# Antibody recognition of a mixed hydrophobic and charged surface on a PDZ domain

A site that sets exposed hydrophobic side chains among charged ones makes competing demands: a binder has to cover the nonpolar surface without burying charges that lack partners. The target here, a PDZ domain-containing protein from Euteleostomi, posed this problem to an antibody Fv.

Target sequence: MSCKTQGVLLLCHPVTWQPSKDGERLIGRILLNKRMKDGSVPRDSGALLGLKVVGGKMTESGRLCAFITKVRKGSLADTVGHLRPGDQVLEWNGRFLQGATFKEVYNIILESKPEPQVELVVSRPIG

Starting Fv: VH: QVQLVQSGAEVKKPGASVKVSCKAFGYIDIRSIIHWVRQAPGQGLEWVGWILPRPGKSNYAQKFQGRVTMTRDTSISTAYMELSRLRSDDTAVYYCARLNTSIIALDIWGQGTMVTVSS VL: DIQMTQSPSSVSASVGDRVTIACRASESIDNDLNWYQQRPGKAPQLLIYAASNLASGVPSRFSGSGSGTDFTLTINSLQPEDFATYYCQQYDWEPTTFGGGTKLEIK

Predicted structure:
């Protein structure tokens, strides 16, 4: 089954993980949908997502990167995304977070808070 | 120094609307997020919502959804909060406050705008 | 929503006293807690951010501590200008919520 994010909502695989080209990392593509079966968005949608990300962290590569620092137990990030503190966030709703400052990442994430869903690309080391 | 100056006190009848302004002075960070917080007489602080500088996105506390609209006019460095279908329990001082994203705190507050809703 | 419970609701103390004010979150908020001071007739002012960091211009007699669910604000050597109501605020999860306040009265 092939899925795309164009136009109509696609629900084939909300979470997929694939090895990076060099085999050293797992790259996750994760769709966290706040929308309920009836099409509504729960009132407490921020706590429902349950994800804290901090950008602007200088790494050994000399690049600013964004990392997950907290995942709320029982949230979408936990139960659907299986996200972990320490995962690197590469993309947030199609926006690249490498090179972005703390303030830039904070604003990108905050802008998404009223939206019914969030699409992430994350990176996790193998081993 | 950034200062936030709010519009003057308002007296309204139930069912009316009120629009409170919040003008920023001094050094203006175009990425400043403005929060609105209210305080009923003798009560604590209650978050109403926030508005981003651009693209003009906002988020509201659930209790105000459908009654509150937050806007900005960047040409005059002014944020607005409009509350419609006013009730007597909307009587409060309404504050605007800047979020300092370096520390994630409301470090600059307007002086407050008293809105009184009386029959 | 995360409920923030402050205690006591009010306290009377004398100049020079040490006063502690408690704030408890209904679930862990790590150190994502701010304290505000509101003097009568004035807007709130930021006092402490991230549980323990003094805001610019805040006297060193103020300190904050705690993490997780239990937090305290301490005022050492209370001064007359410290007569105010103090509010905690969590910003860990939206919606951001405030404690009910603690009114500090100077004897």
């Amino acid at each position: 089954m092939s899925c795309k994010t164009q136009g109509v909502l696609l629900l084939c695989h909300p979470v997929t993980w694939q090895p990076s080209k060099d085999g050293e990392r797992l790259i996750g593509r994760i769709l966290l949908n706040k929308r309920m079966k009836d099409g509504s968005v729960p009132r407490d949608s921020g706590a429902l997502l349950g994800l804290k990300v901090v950008g602007g962290k200088m790494t050994e590569s000399g690049r600013l990167c964004a990392f997950i620092t907290k995942v709320r137990k029982g949230s979408l990030a936990d139960t659907v995304g299986h996200l972990r503190p320490g995962d690197q966030v590469l993309e947030w709703n199609g926006r690249f977070l490498q090179g972005a400052t703390f303030k830039e990442v904070y604003n990108i994430i905050l802008e998404s808070k009223p939206e019914p869903q969030v699409e992430l690309v994350v990176s996790r080391p193998i081993g | 120094q950034v200062q936030l100056v709010q519009s003057g006190a308002e007296v309204k009848k139930p069912g009316a609307s009120v629009k409170v302004s919040c003008k920023a002075f001094g050094y203006i960070d175009i990425r400043s997020i403005i929060h609105w917080v209210r305080q009923a007489p003798g009560q604590g602080l209650e978050w109403v919502g926030w508005i981003l500088p651009r693209p003009g996105k906002s988020n509201y506390a659930q209790k105000f959804q459908g009654r509150v609209t937050m806007t900005r006019d960047t040409s005059i460095s002014t944020a607005y909060m409009e509350l419609s279908r006013l009730r007597s329990d909307d009587t409060a001082v309404y504050y605007c406050a800047r979020l300092n994203t370096s520390i994630i705190a409301l470090d600059i507050w307007g002086q407050g705008t008293m809105v009184t809703v009386s029959s | 929503d995360i409920q923030m419970t402050q205690s006591p609701s009010s306290v009377s103390a004398s100049v020079g006293d040490r006063v502690t004010i408690a704030c408890r979150a209904s679930e862990s908020i790590d150190n994502d807690l701010n304290w505000y001071q509101q003097r009568p007739g004035k807007a709130p002012q930021l006092l402490i951010y991230a549980a323990s960091n003094l805001a610019s211009g805040v006297p060193s007699r103020f300190s904050g501590s705690g993490s997780g669910t239990d937090f305290t604000l301490t005022i050492n050597s209370l001064q007359p200008e410290d007569f105010a109501t103090y509010y905690c605020q969590q910003y860990d999860w939206e919606p951001t919520t405030f404690g009910g306040g603690t009114k500090l009265e100077i004897k």

Residues are numbered sequentially along each chain, with HC and LC marking the antibody's heavy and light chains; unprefixed residues belong to the target. All structures and outcomes were computed, so each ranking reflects a prediction rather than an assay.

In the starting complex, the heavy chain lay against the target helix bearing F102, Y106, L110 and E111. The light chain met the basic residues K52, K70 and R72 with acidic side chains and LC W93. Each variant was made from, and compared with, the current lead, meaning the best design up to that point.

## The helix face and the R43 loop

HC T101V altered a CDR-H3 threonine that rested against Y106. The mutation was predicted to stabilize the complex, and the variant became the current lead. The valine kept the Y106 contact and also reached K103. Because valine resembles threonine in shape but has a methyl in place of the hydroxyl, it probably made a better partner for the tyrosine ring and the aliphatic stem of the lysine.

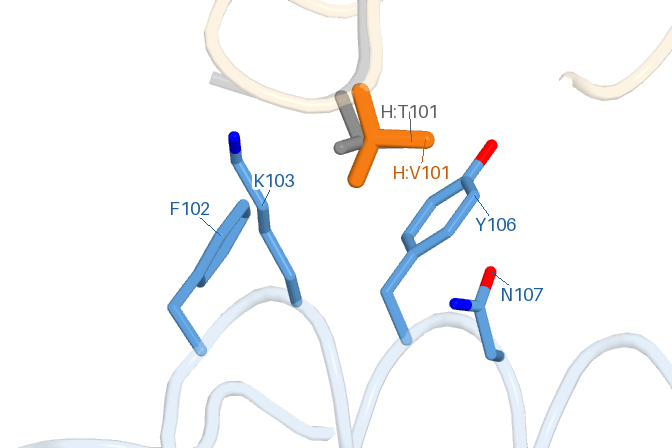
HC T101V, with the old side chain in gray, the new one in orange, and target residues F102, K103, Y106 and N107 in blue. Only one of the repeated predictions is pictured each time, with dashes for its possible hydrogen bonds; the description keeps to bonds found in a majority of the models.

In CDR-H2, HC N59F replaced an asparagine that only grazed R43. Predicted affinity was essentially unchanged, and the mutation was not kept. The phenylalanine brushed S45 and K113, while HC V101 gained contact with F102 and LC E94 with K113. The ring apparently found too little surface to cover.

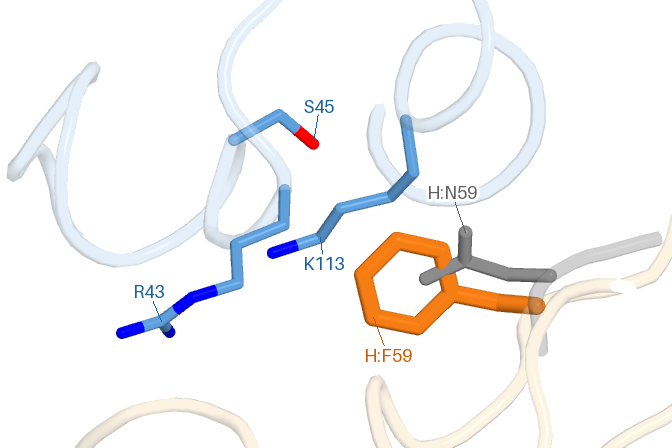
HC N59F, shown with target residues R43, S45 and K113.

LC P95N exchanged the CDR-L3 proline that lay against D44. This variant ranked far lower and was discarded. The model could not place the antibody with confidence, so no new contacts could be assigned. Proline restricts the backbone, and it may have held CDR-L3 in the shape that presented LC D92 and LC W93 to the target.

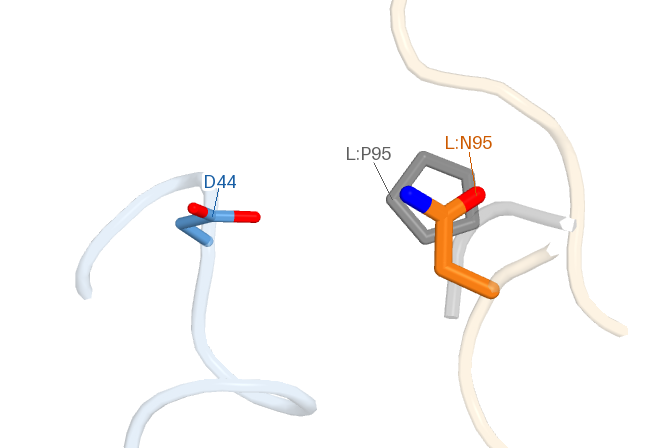
LC P95N, shown with target residue D44.

HC I33V shortened a CDR-H1 side chain in contact with L110. The ranking hardly moved, and the current lead kept its isoleucine. Valine still reached L110, which suggested that either branched aliphatic residue could serve against this leucine.

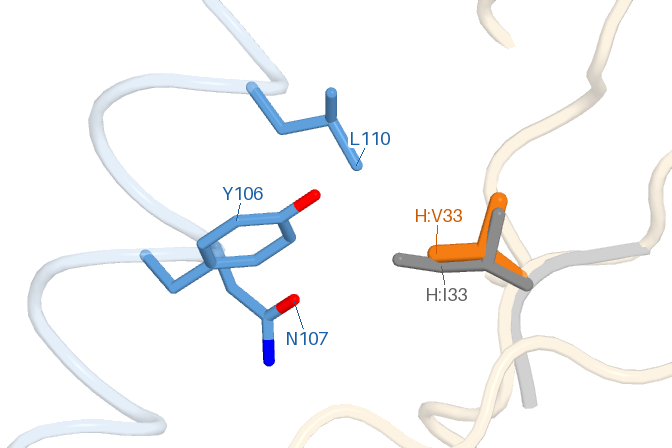
HC I33V, with target residues Y106, N107 and L110.

HC V101W substituted tryptophan for the valine lying on K103 and Y106. By the model, the variant was much less likely to bind, and valine stayed. No reliable pose emerged. Since a nonpolar residue had suited this position, size was the likelier difficulty: the rigid indole may not have fitted between CDR-H3 and the helix.

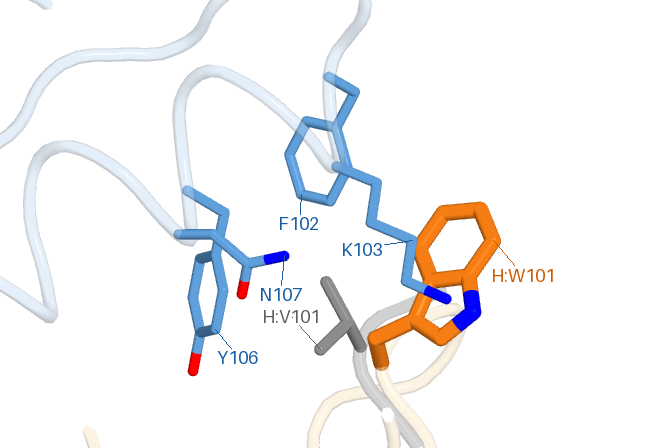
HC V101W, with target residues F102, K103, Y106 and N107.

## The flanks of CDR-L3 and CDR-H2

LC Y91Q replaced a CDR-L3 tyrosine that made only glancing contact with K52. The modelled interface neither improved nor deteriorated, so the mutation was left behind. Glutamine touched K52 just as lightly. That lysine already had partners in LC D32 and LC D92, and it probably depended little on the ring.

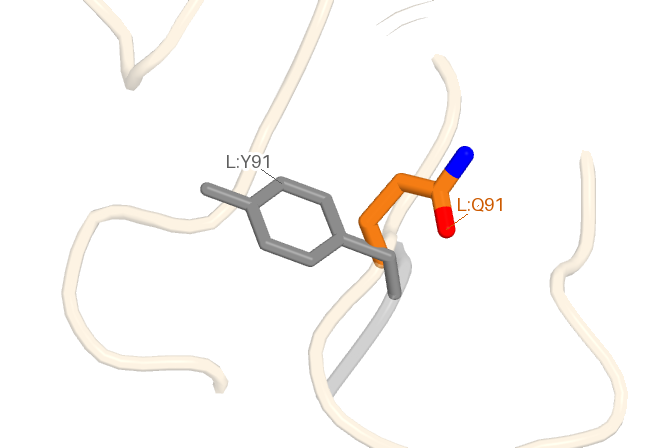
Close-up of LC Y91Q, with no target residue near enough to be drawn.

At the other end of the loop, LC T96W changed a threonine that had no consistent contact with the target. Predicted affinity rose, and the mutation joined HC T101V in the current lead. The tryptophan itself only skimmed Y106, but LC E94 now formed a salt bridge with K113. The benefit may therefore have been indirect, with the large ring filling space near the heavy chain and settling CDR-L3 in a position that favored this ion pair.

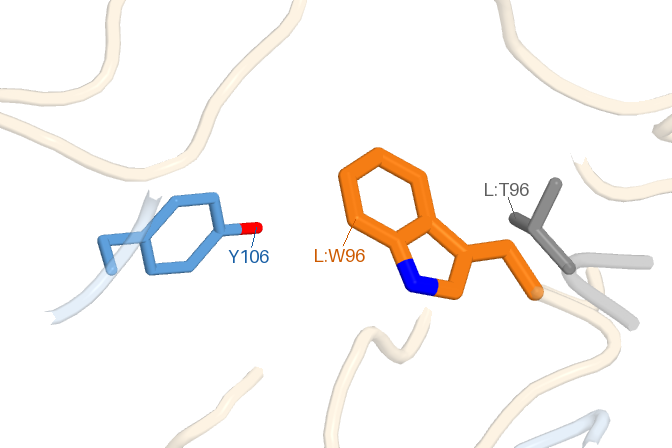
LC T96W, shown with target residue Y106.

HC S58Y enlarged a CDR-H2 serine whose backbone was hydrogen bonded to R43. The variant ranked about level with the current lead and was not adopted. Tyrosine preserved the bond and laid its ring against R43, and HC K57 gained a hydrogen bond to the E111 backbone. A main-chain bond can survive a change of side chain, which may explain the tolerance; why the added contacts brought no benefit was unclear.

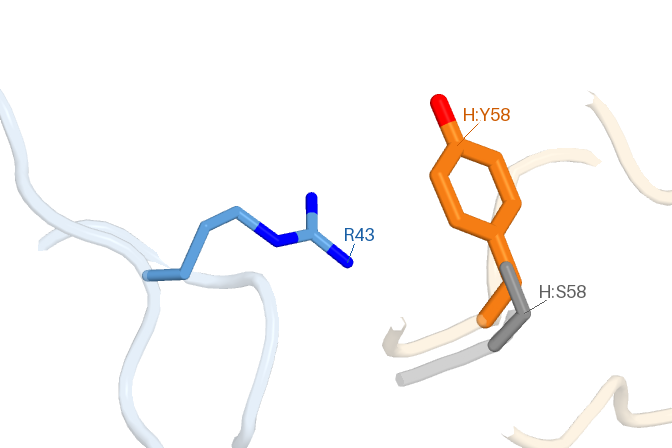
HC S58Y, shown with target residue R43.

HC N59E altered the neighboring asparagine, which in the current lead formed a hydrogen bond to the backbone of D44. The modelled interface deteriorated, and asparagine was retained. Glutamate lost that bond and made only faint contacts with P42, R43, S45 and K113. Uncharged phenylalanine had been tolerated in an earlier lead, so the cost plausibly came in part from placing a carboxylate near D44 without a compensating salt bridge.

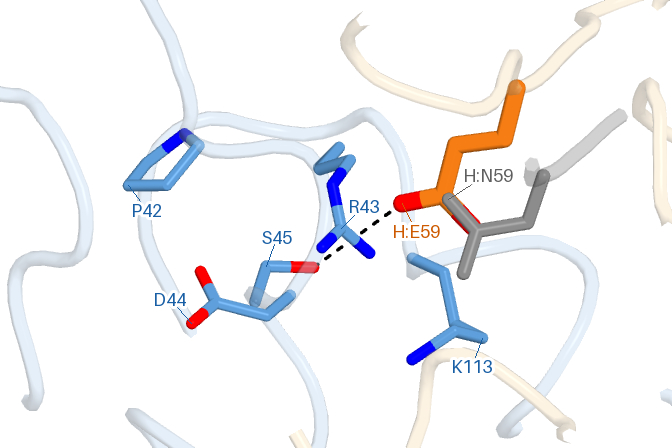
HC N59E, with target residues P42, R43, D44, S45 and K113.

## The light chain and the target's lysines

LC E94F replaced the glutamate that paired with K113, leaned on S45 and shared a main-chain hydrogen bond with that serine. The mutation was predicted to destabilize the complex severely and was rejected. The resulting pose was too uncertain to interpret. Phenylalanine could not balance the charge of K113, and its bulk may also have disturbed the close backbone approach to S45.

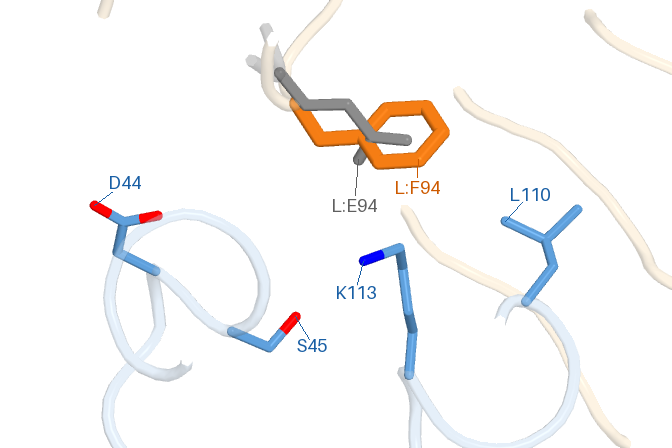
LC E94F, with target residues D44, S45, L110 and K113.

In CDR-L1, LC I29D put an aspartate in place of an isoleucine at the edge of contact with K70. Predicted affinity stayed about the same, and the current lead stood. The aspartate was similarly marginal and formed no salt bridge. With LC D30 and LC D92 already engaging K70, another nearby acid presumably had little to add.

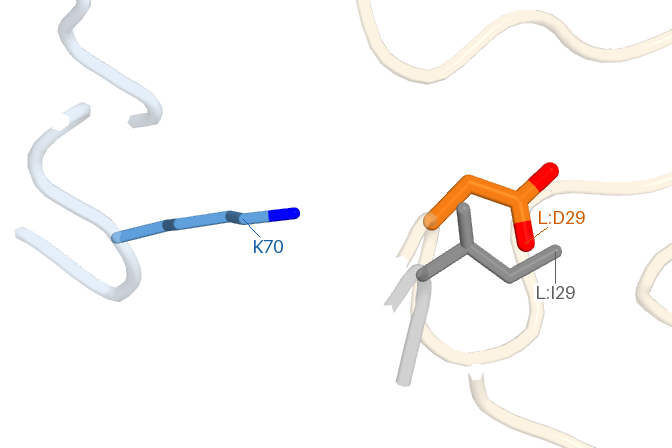
LC I29D, shown with target residue K70.

## The heavy chain along the helix and its acidic end

HC V101P introduced proline where valine now contacted F102, K103 and Y106. Predicted affinity fell sharply, and the variant was dropped. Proline remained against K103 and Y106 but no longer reached F102, a small difference for so large an effect. A backbone cause seemed more likely, since proline lacks an amide hydrogen and could have strained the conformation of CDR-H3.

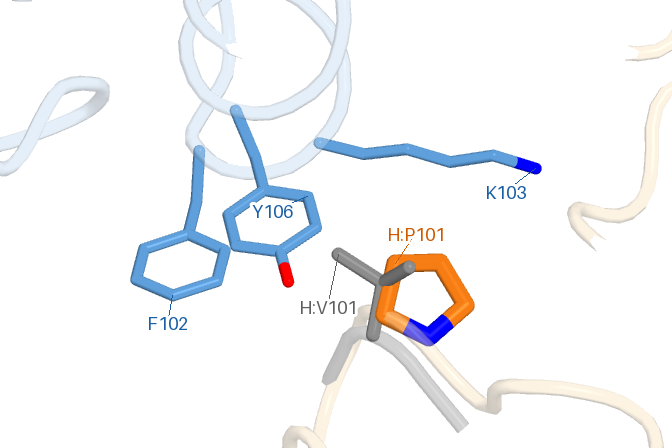
HC V101P, with target residues F102, K103 and Y106.

HC K57Y exchanged the CDR-H2 lysine that formed a salt bridge with E115. The variant ranked lower, so lysine was kept. Tyrosine settled against E111, and the ion pair was gone. Beside these glutamates, a neutral ring was apparently a poor substitute for a positive charge.

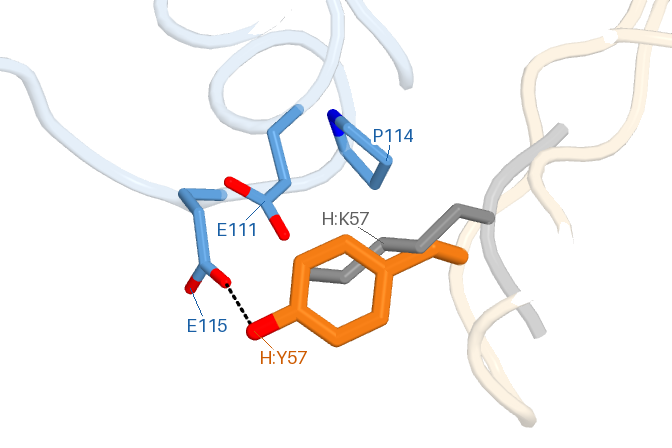
HC K57Y, with target residues E111, P114 and E115.

HC R54K swapped one basic residue for another where arginine had lightly touched E111. By the model, binding was about as likely as before, and the mutation was not carried forward. The lysine formed a salt bridge with E111 but also came close to the target's R95. Attraction and repulsion may have roughly cancelled.

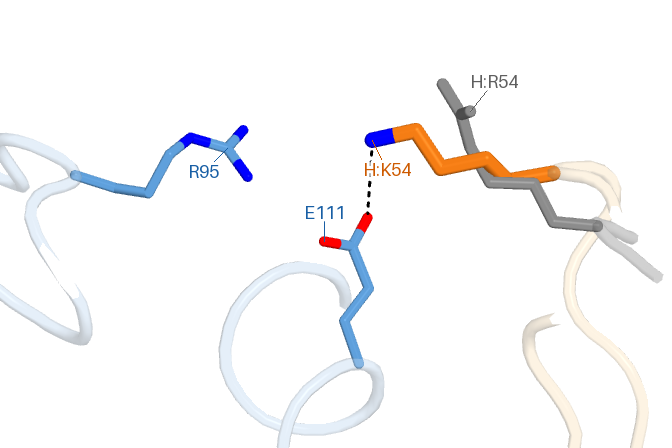
HC R54K, shown with target residues R95 and E111.

HC V101M lengthened the side chain that sat against F102, K103 and Y106. The ranking was little changed, and valine remained in the current lead. Methionine contacted K103 and Y106, just as proline had, which argued against the loss of F102 as the explanation for the proline result. Its flexible nonpolar chain could probably adapt to a space that excluded tryptophan, without constraining the backbone.

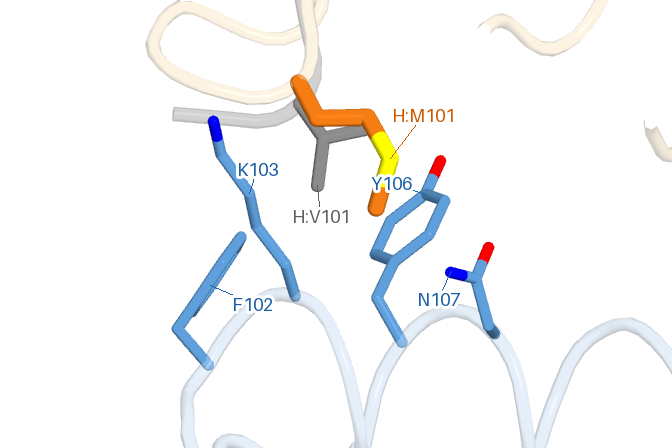
HC V101M, with target residues F102, K103, Y106 and N107.

HC P55S replaced a CDR-H2 proline that had rested on E111 in the starting design but made no persistent target contact in the current lead. The modelled interface improved, and the mutation was kept. Serine only grazed E111, so direct contacts did not explain the gain. A small polar residue with a freer backbone may have let the loop sit more comfortably beside the acidic end of the helix.

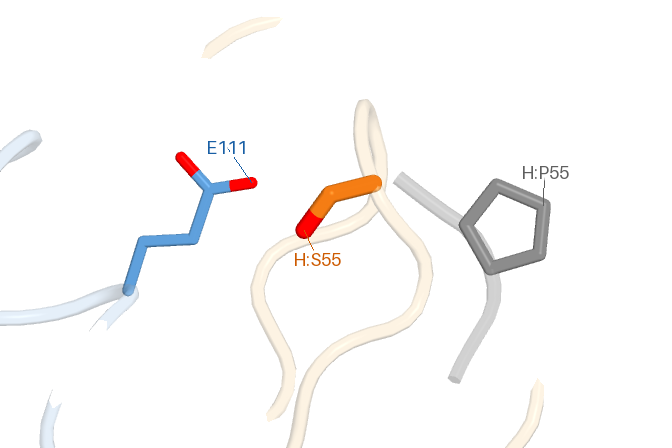
HC P55S, with the previous binder laid onto the new pose and target residue E111 drawn.

## The interface as a whole

The best design overall combined HC T101V, LC T96W and HC P55S. It ranked far higher than the starting Fv, although its interface was predicted with only moderate confidence.

Final Fv: VH: QVQLVQSGAEVKKPGASVKVSCKAFGYIDIRSIIHWVRQAPGQGLEWVGWILPRSGKSNYAQKFQGRVTMTRDTSISTAYMELSRLRSDDTAVYYCARLNVSIIALDIWGQGTMVTVSS VL: DIQMTQSPSSVSASVGDRVTIACRASESIDNDLNWYQQRPGKAPQLLIYAASNLASGVPSRFSGSGSGTDFTLTINSLQPEDFATYYCQQYDWEPWTFGGGTKLEIK

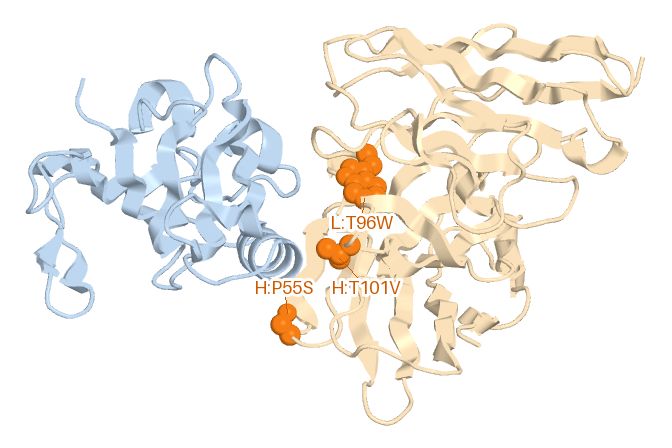
The whole final complex, with the target in pale blue, the binder in pale orange and the side chains that differ from the start as orange spheres.

On the target helix, the predictions favored a nonpolar cover. HC L99, HC V101 and HC I104 gathered around Y106, while HC I33 and HC W50 covered L110. HC position 101 was best served by a hydrophobic residue of moderate size, valine or methionine, and HC position 33 accepted isoleucine or valine. At the margins, tryptophan at LC position 96 and serine at HC position 55 were preferred despite making little direct contact.

Around that patch, the predictions favored complementary charges, notably HC K57 opposite E115 and LC E94 opposite K113, together with proline at LC position 95. LC E27, LC D30, LC D32 and LC D92 met the basic cluster of K52, K70 and R72, and LC W93 lay across it, although these antibody residues were never varied. The changes to avoid, by the model, were tryptophan or proline at HC position 101, an aromatic ring in place of HC K57 or LC E94, glutamate at HC position 59, and asparagine in place of LC P95.